Changing a minibinder against a Streptomyces ATP-binding protein

The target, an ATP-binding protein from Streptomyces or one domain of it: MTAQTIATRDEGELLLQSRFHAAVLARVRIEVDLHASMTTLTEQRRAHFVLAAHEVMCNAVRHGGGEGTLRLYRSADGVCCQVTDEGPGLSEDMIPRTLPSPDVSNGRGLWLVRELTDRLEIARHAAGTSITFAMGLDAA

The starting binder, a helical design of 84 residues: MKRRKSKKERLFERLIKKLRYLLEDGGFNEEDKRFVIDLMKLVAAALGGEDVEEEMEKLDVDPELARSLKQIMRRVRRVFRKIQ

Computed backbone of the complex, before any changes:
């Protein structure tokens, strides 16, 4: 059972808080990329983290009412990104367990996030949906 | 005399390389390209020990972009100080 929200306590530093909608996704991705570049993550894992952030933000735009809030944290043991939305929420409560076929579009992004990051959690709240993913820091 | 690059200089080079890549290959509109260029100017100012807040005030950016720049530069400056 690993349904815990990564940000269950106030630990580490808030690096970035950005409200987003479709028109600003590229800028928010730039911000995430720059912050990730200031960690000890390898180049490949930084690229994976940025791609995951993009996919989760796109999911919020498509299924969360067109906008959301991204929060990026640096904790003692990793980096964590949380995306919240206040739209109708995600109707699906599971991550695909296998590679989706090319014709299945609505599960591919979150499957990719699970494959590319160390942890992915989805939590429903009374006010909306939170998707949290994280990477442990690489040894320098 | 041979000089090895400091950790601060290596971080600067990594940040600038990333920003150049984004500017050249990112497919961004002009507003996002300007944001990247402004970041490059501020990172260079931070490395050179210049007053980043003063340099930020010289930029012609709207308040939303200014907040984004401030968030990033707070982190850059803190990291630069730690690795001196």
């Amino acid at each position: 059972m690993t349904a815990q929200t990564i940000a269950t306590r106030d630990e580490g530093e808030l690096l970035l808080q950005s409200r987003f909608h479709a028109a600003v996704l590229a800028r928010v991705r730039i911000e995430v990329d720059l912050h990730a570049s200031m960690t000890t993550l390898t180049e490949q894992r930084r690229a994976h983290f940025v791609l995951a952030a993009h996919e989760v933000m796109c999911n919020a735009v498509r299924h969360g009412g067109g906008e959301g809030t991204l929060r990026l944290y640096r904790s003692a043991d990793g980096v964590c990104c949380q995306v919240t939305d206040e739209g109708p929420g995600l109707s699906e409560d599971m991550i695909p367990r296998t590679l989706p076929s090319p014709d299945v579009s609505n599960g591919r992004g979150l499957w990719l996030v699970r494959e590319l990051t160390d942890r992915l959690e989805i939590a429903r709240h009374a006010a909306g949906t939170s998707i949290t993913f994280a990477m442990g820091l690489d040894a320098a | 005399m041979k000089r090895r690059k400091s950790k601060k200089e290596r971080l600067f080079e990594r940040l600038i390389k990333k920003l150049r890549y984004l500017l050249e290959d990112g497919g961004f509109n002009e507003e996002d390209k300007r944001f990247v260029i402004d970041l490059m100017k501020l990172v260079a100012a931070a490395l050179g020990g210049e007053d980043v807040e003063e340099e930020m005030e010289k930029l012609d950016v709207d308040p939303e972009l200014a907040r984004s720049l401030k968030q990033i530069m707070r982190r850059v400056r803190r990291v630069f100080r730690k690795i001196q």

The site is a helical surface of the target with strands alongside. Its helical part offers the nonpolar Ala26, Ile30, Leu34 and Met38, bordered by Arg27, Arg29, Glu31, Asp33, His35, Ser37, Glu43 and Arg46. The strands contribute Glu13, Leu15, Gln17 and Arg74, among others. The binder faces this surface with its first, second and fourth helices and one loop.

Every structure and outcome here is a computer prediction, and none is a laboratory measurement. Each candidate is compared with its parent, the best design so far. Changes always refer to binder residues.

The first candidate combines V36T and E64S with V76A. Val36, on the binder's second helix, grazes the target's Ile30. On the fourth helix, Glu64 has no lasting contact and Val76 rests against the target's Met38. The candidate is far inferior by the score, and no reliable binding arrangement emerges. Less nonpolar surface facing Ile30 and Met38 may be the cause, though the three changes cannot be separated.

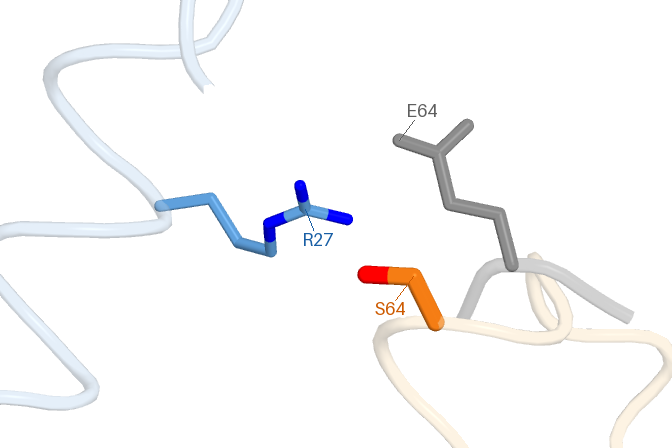
E64S near the target's Arg27, overlaid on the parent's pose, with the old side chain gray, the new one orange and target residues blue. The close-ups each come from a single predicted structure, whose polar contacts are dashed; the text follows the consensus of the predictions, so the two can differ.

Next come L11V, K18Q and L39K. On the first helix, Leu11 touches the target's Met38 and Lys18 forms a salt bridge with its Asp33, while Leu39 on the second helix meets its Leu34. By the score this is far inferior, again with no dependable placement. Removing a charge pair, shortening a nonpolar side chain and putting a charge beside a leucine could each contribute.

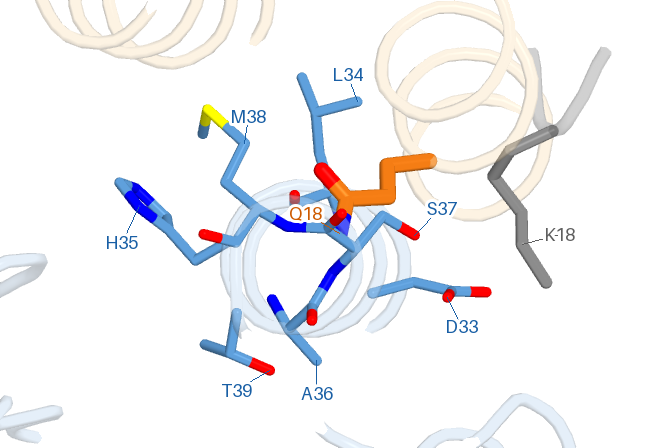
K18Q overlaid on the parent's pose, with target residues including Asp33, Leu34 and Ser37.

L11W and F35I alter the Met38 contact and the binder's Phe35, a second-helix residue lying across the target's Arg27, Ile30 and Glu31. The pair proves far inferior, leaving the binder's position uncertain. Isoleucine may not cover what the flat ring does, or tryptophan may be too bulky.

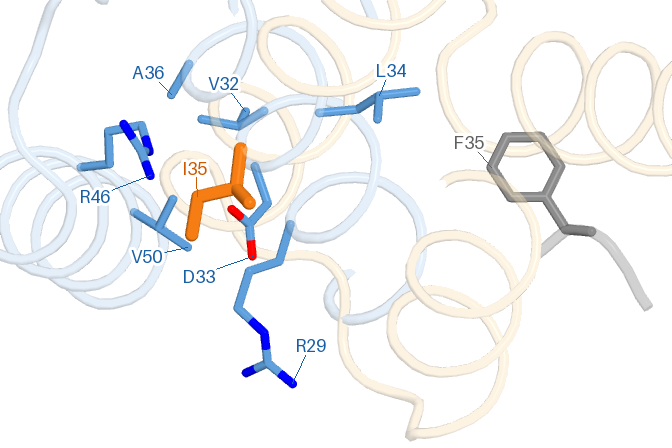
F35I overlaid on the parent's pose, with target residues including Arg29, Asp33 and Leu34.

F35E and V36D put acids at the two neighboring positions that face the target's Ile30. The score rates this far inferior, and the complex has no trustworthy structure. Covering a nonpolar surface with charges costs them their water, which probably outweighs any attraction to the target's Arg27.

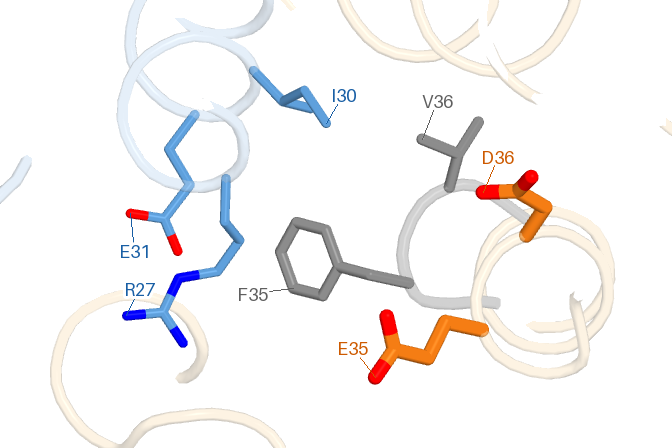
F35E and V36D overlaid on the parent's pose, beside the target's Arg27, Ile30 and Glu31.

Another candidate carries F35P, R75D and V76A. Besides replacing Phe35 and Val76, it alters the fourth helix's Arg75, which pairs with the target's Glu13, lies against Leu15, His35 and Met38, and sits near the like charge of Arg74. It is far inferior and finds no convincing placement. Proline tends to break helices, and aspartate could repel Glu13.

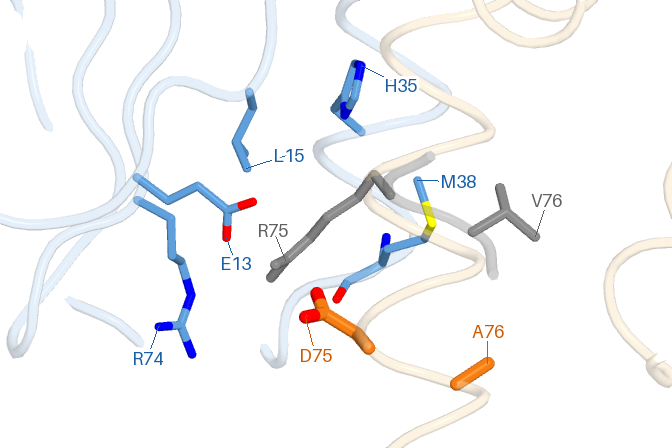
R75D and V76A overlaid on the parent's pose, with the target's Glu13, Leu15, His35, Met38 and Arg74.

I72V removes one methyl group from a fourth-helix residue touching the target's Glu31 and Leu34. The score is essentially unchanged, so the starting design remains the parent. Val72 keeps Glu31 but no longer reaches Leu34, which suggests that this particular contact is dispensable.

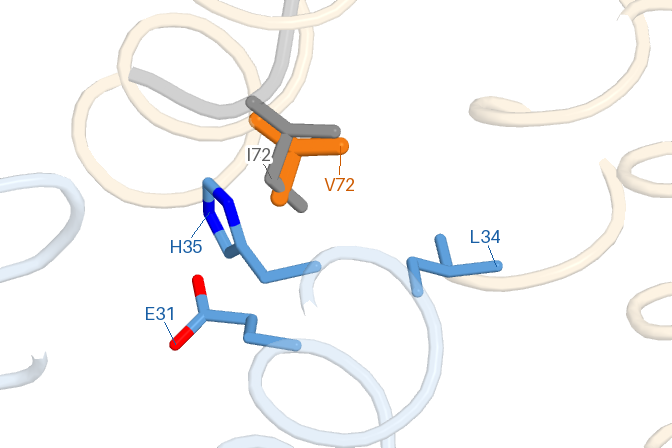
I72V beside the target's Glu31, Leu34 and His35.

G27E changes a loop glycine with no regular target contact, and R75H replaces the arginine that pairs with the target's Glu13. This candidate is superior by the score and becomes the parent. His75 gives up the salt bridge but still fits against the target's Leu15, His35 and Met38, and adds a hydrogen bond to His35. The binder's Glu27 makes no lasting contact, and its Ile72 shifts from Leu34 to His35. A compact, mostly neutral ring may suit the spot by easing repulsion from the target's Arg74, although the glutamate could also contribute.

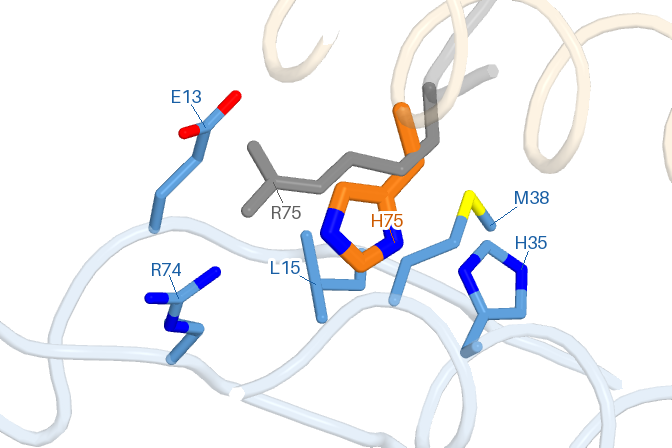
R75H among the target's Glu13, Leu15, His35, Met38 and Arg74.

E31K, H75Q and V76Y follow. The binder's Glu31, on the second helix, has a salt bridge to the target's Arg27, His75 has the contacts just described, and Val76 touches Met38. The result is far inferior, with no settled pose. Lysine could repel Arg27, glutamine lacks the ring, and tyrosine may crowd Met38.

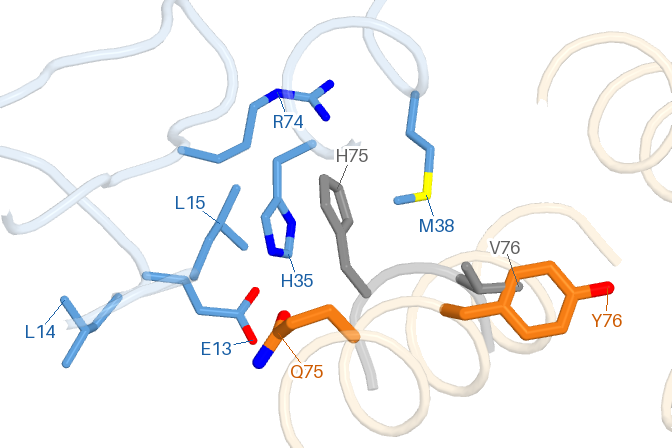
H75Q and V76Y with target residues including Leu15, His35 and Met38.

K18R keeps the positive charge on the residue paired with the target's Asp33. The score finds it superior, and it is carried forward. Arg18 retains the salt bridge and also lies against the target's Leu34, despite approaching the positive Arg46. Elsewhere, the binder's Glu31 and Leu65 let go of Arg27. This single change earns the credit, probably because arginine's broad, flat end can both pair with an acid and cover nearby surface.

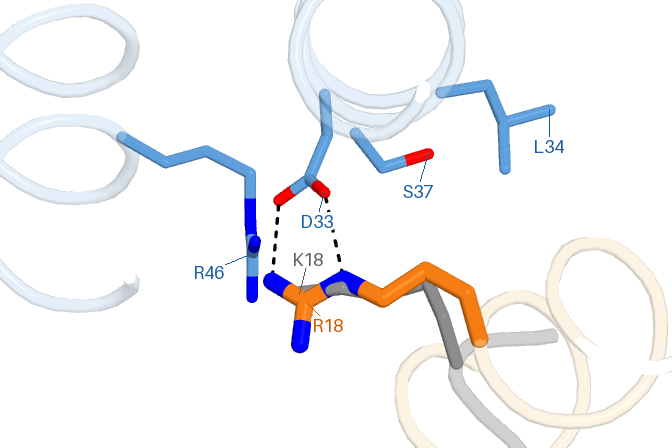
K18R with the target's Asp33, Leu34, Ser37 and Arg46.

L11F enlarges the residue on the target's Met38, while L65A trims a fourth-helix leucine that has no stable contact in this parent. Together they are inferior by the score. Phe11 stays on Met38 and Ala65 brushes Arg27. The binder's Leu15 loses Met38 and its Arg18 loses Leu34, but other contacts form, so the cause is unclear.

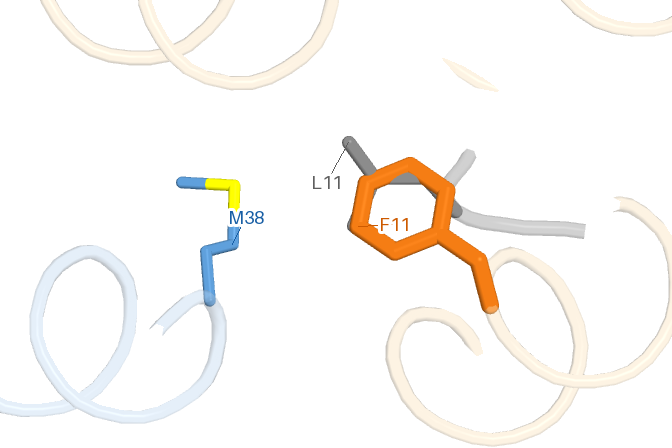
L11F against the target's Met38.

In the binder's loop, F28Y adds a hydroxyl to a ring resting on the target's Ala26 and Ile30, and N29S replaces a residue with no sustained contact. This candidate ranks as inferior. Tyr28 keeps both partners and Ser29 gains none, so these contacts do not explain the decline. Losing the asparagine might affect the loop's shape.

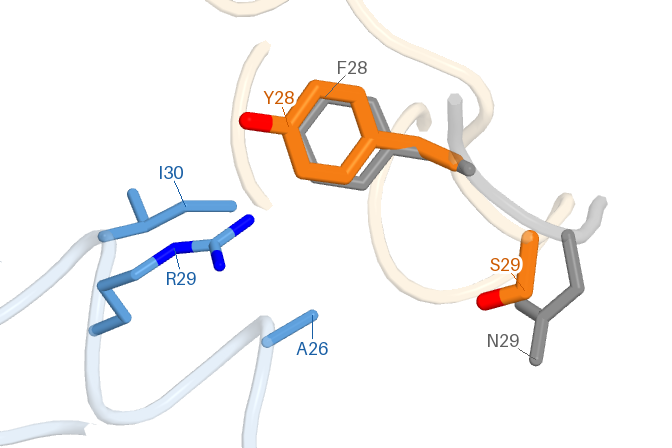
F28Y and N29S near the target's Ala26, Arg29 and Ile30.

L11F and F28Y now appear with L19M, which changes a first-helix leucine touching the target's Leu34. The combination is superior by the score, and all three changes enter the parent. Phe11 holds Met38 and Tyr28 holds Ala26 and Ile30. Met19 only skims Leu34, while the binder's Leu22 moves onto it. Flexible methionine may let the neighbors settle differently, but no change is isolated. Both aromatic changes also appeared in inferior candidates, so their value may depend on what accompanies them.

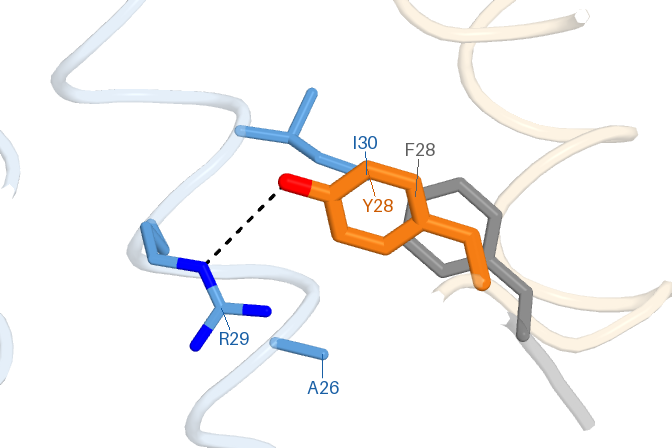
F28Y with the target's Ala26, Arg29 and Ile30.

R18E reverses the charge of a residue that now forms salt bridges with the target's Asp33 and Glu43 and touches Ser37 and Arg46. By the score, the reversal is inferior. Glu18 gains a salt bridge to Arg46 but sits close to both acids. Together with K18R, this suggests that the two acids matter more here than the one base.

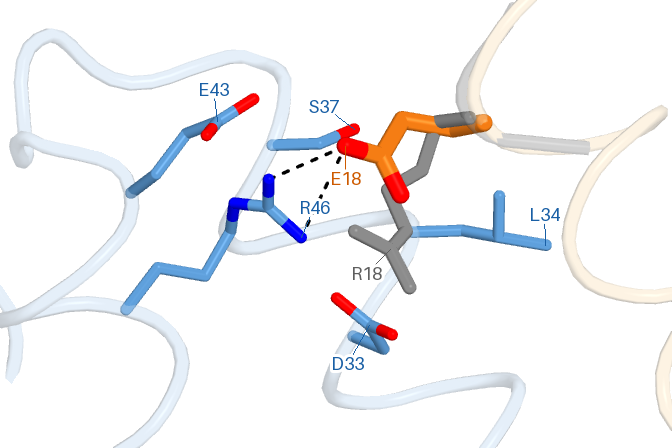
R18E among the target's Asp33, Leu34, Ser37, Glu43 and Arg46.

S68G and R78Q both lie on the fourth helix, where Ser68 hydrogen-bonds to the target's Glu31 and Arg78 pairs with its Glu13. The candidate comes out superior and takes over as parent. Gly68 hardly touches Glu31, Gln78 hydrogen-bonds to Glu13, and the binder's Ile72 regains Leu34. Glycine may let the helix sit closer, and glutamine may serve Glu13 without bringing positive charge near the target's Arg74. Either could account for the gain.

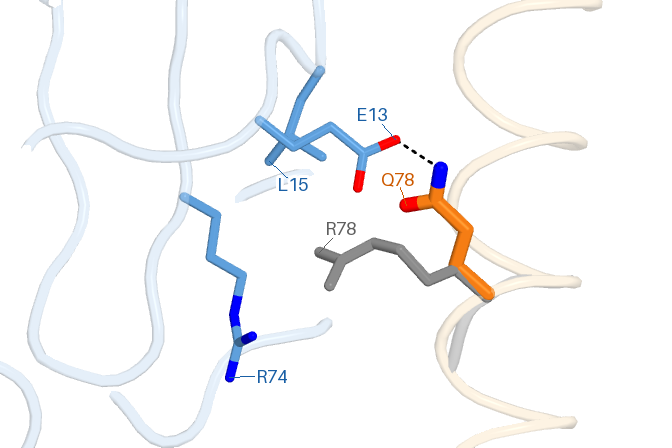
R78Q with the target's Glu13, Leu15 and Arg74.

The next changes are E27W, Y28Q and R67Y. In this parent the binder's Glu27 forms a salt bridge with the target's Arg29, and Tyr28 hydrogen-bonds to that arginine while covering Ala26 and Ile30. Arg67, on the fourth helix, bonds to the backbone of the target's Gln17. The score marks the candidate inferior. Neither new loop residue holds a contact and Tyr67 merely grazes Gln17, so lost interactions at both ends of the site are the likely reason.

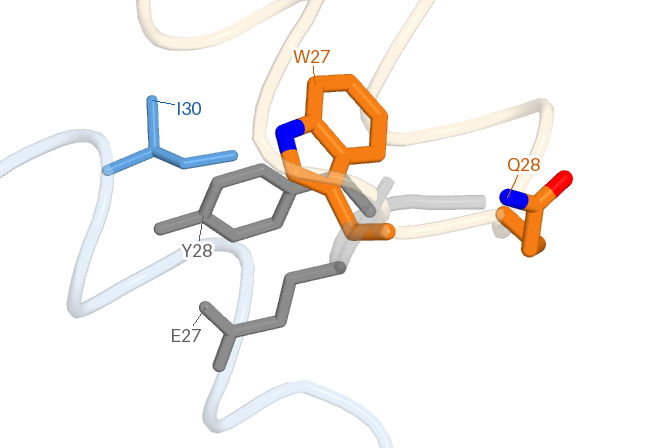
Y28Q and E27W near the target's Ile30, with the parent overlaid on the candidate's pose.

F11W, R14K and F35I alter the ring on the target's Met38, a first-helix arginine just touching Ser37, and the ring spanning Arg27, Ile30 and Glu31. This set is far inferior by the score. Trp11 still meets Met38, Lys14 has no persistent partner, and Ile35 loses Glu31. The binder's Asp32 also leaves Arg27. Reduced coverage there is a plausible cause, but both candidates with Ile35 also carry Trp11, so the blame stays shared.

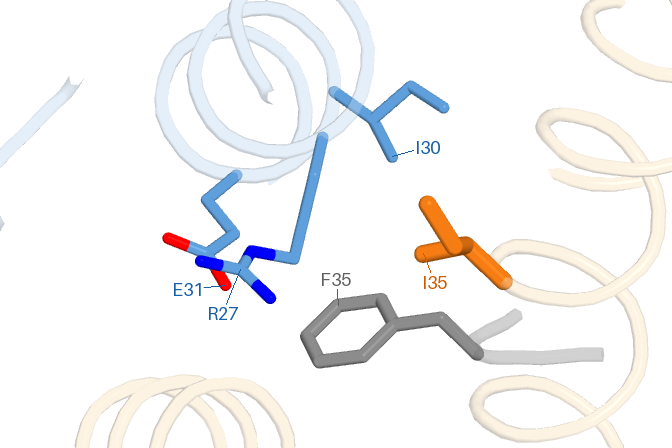
F35I beside the target's Arg27, Ile30 and Glu31.

M19Y enlarges the residue skimming the target's Leu34, and H75L replaces the histidine set against its Leu15, His35 and Met38. The outcome is far inferior, and the binder adopts a different pose. Tyr19 meets the target's Arg29, Ile30 and Asp33, hydrogen-bonding to the last, while Leu75 moves to Glu31, Leu34 and His35. The added bulk or the lost hydrogen bond to His35 may displace the binder.

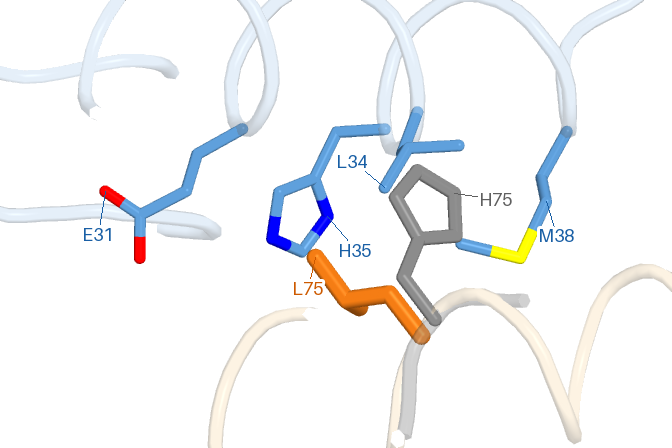
H75L with the target's Glu31, Leu34, His35 and Met38, the parent overlaid on the candidate's pose.

F35D, R67E and H75L replace the ring over the target's Ile30, the arginine bonded to its Gln17 backbone, and the histidine bonded to its His35. The score places this far below the parent, and no credible arrangement is found. Aspartate suits a nonpolar surface poorly, and neither glutamate nor leucine would be expected to donate the lost hydrogen bonds.

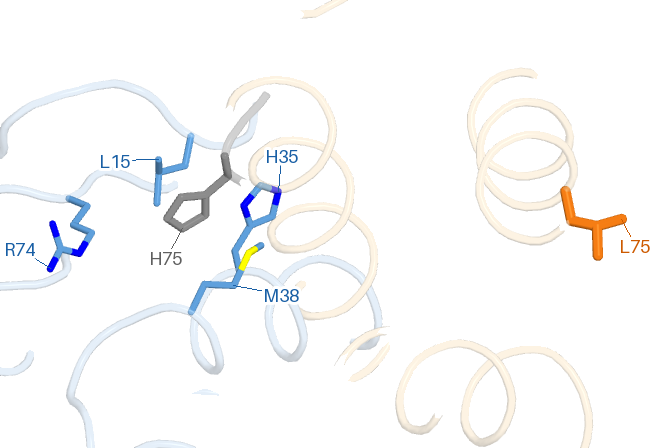
H75L overlaid on the parent's pose, with the target's Leu15, His35, Met38 and Arg74.

L65A, on its own, shortens a leucine that in this parent leans on the target's Arg27. The score is about level, and the parent stays. Ala65 scarcely reaches Arg27 and the binder's Asp32 loses it, but the binder's Asp62 gains a salt bridge to it, which may compensate.

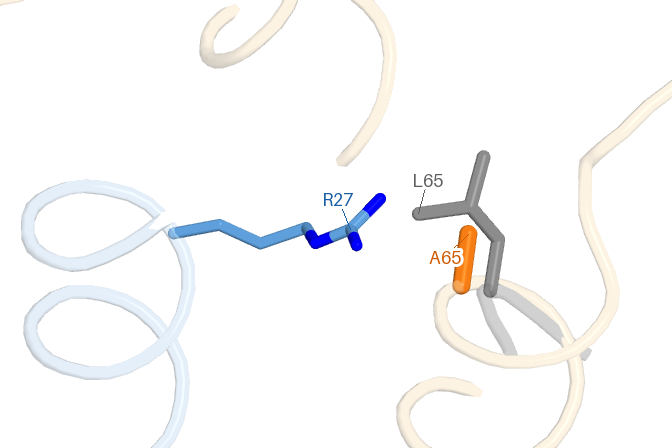
L65A beside the target's Arg27.

The best design overall carries L11F, K18R, L19M, G27E, F28Y, S68G, R75H and R78Q. It is far superior to the start by the score, and its interface is predicted with confidence.

Its sequence: MKRRKSKKERFFERLIKRMRYLLEDGEYNEEDKRFVIDLMKLVAAALGGEDVEEEMEKLDVDPELARGLKQIMRHVRQVFRKIQ

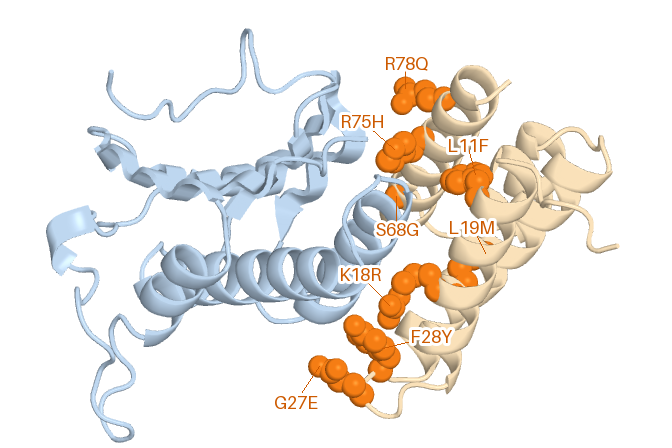
The final complex, with the target pale blue, the binder pale orange and the side chains that differ from the start as orange spheres.

For this target, the predictions favor nonpolar cover over Ile30, Leu34 and Met38. The binder's Tyr28, Phe35 and Val36 cover Ile30, its Leu22 and Ile72 meet Leu34, and its Phe11, Leu15 and Val76 gather at Met38. Aromatic rings at binder positions 28 and 35 look worth keeping. Every candidate that replaces Phe35 is far inferior, although each carries other changes too.

Around that core, the clearest preference is arginine at binder position 18, facing the target's Asp33 and Glu43. The favored design also has histidine at 75 bonded to the target's His35, glutamine at 78 for Glu13, glutamate at 27 for Arg29, and Arg67 and Gln71 donating hydrogen bonds to the Gln17 backbone. Binder positions 65 and 72 each tolerate a smaller side chain in a single change. The predictions argue against an acid at 18 and, less directly, against charges over the nonpolar core, tryptophan at 11, tyrosine at 19 and giving up His75.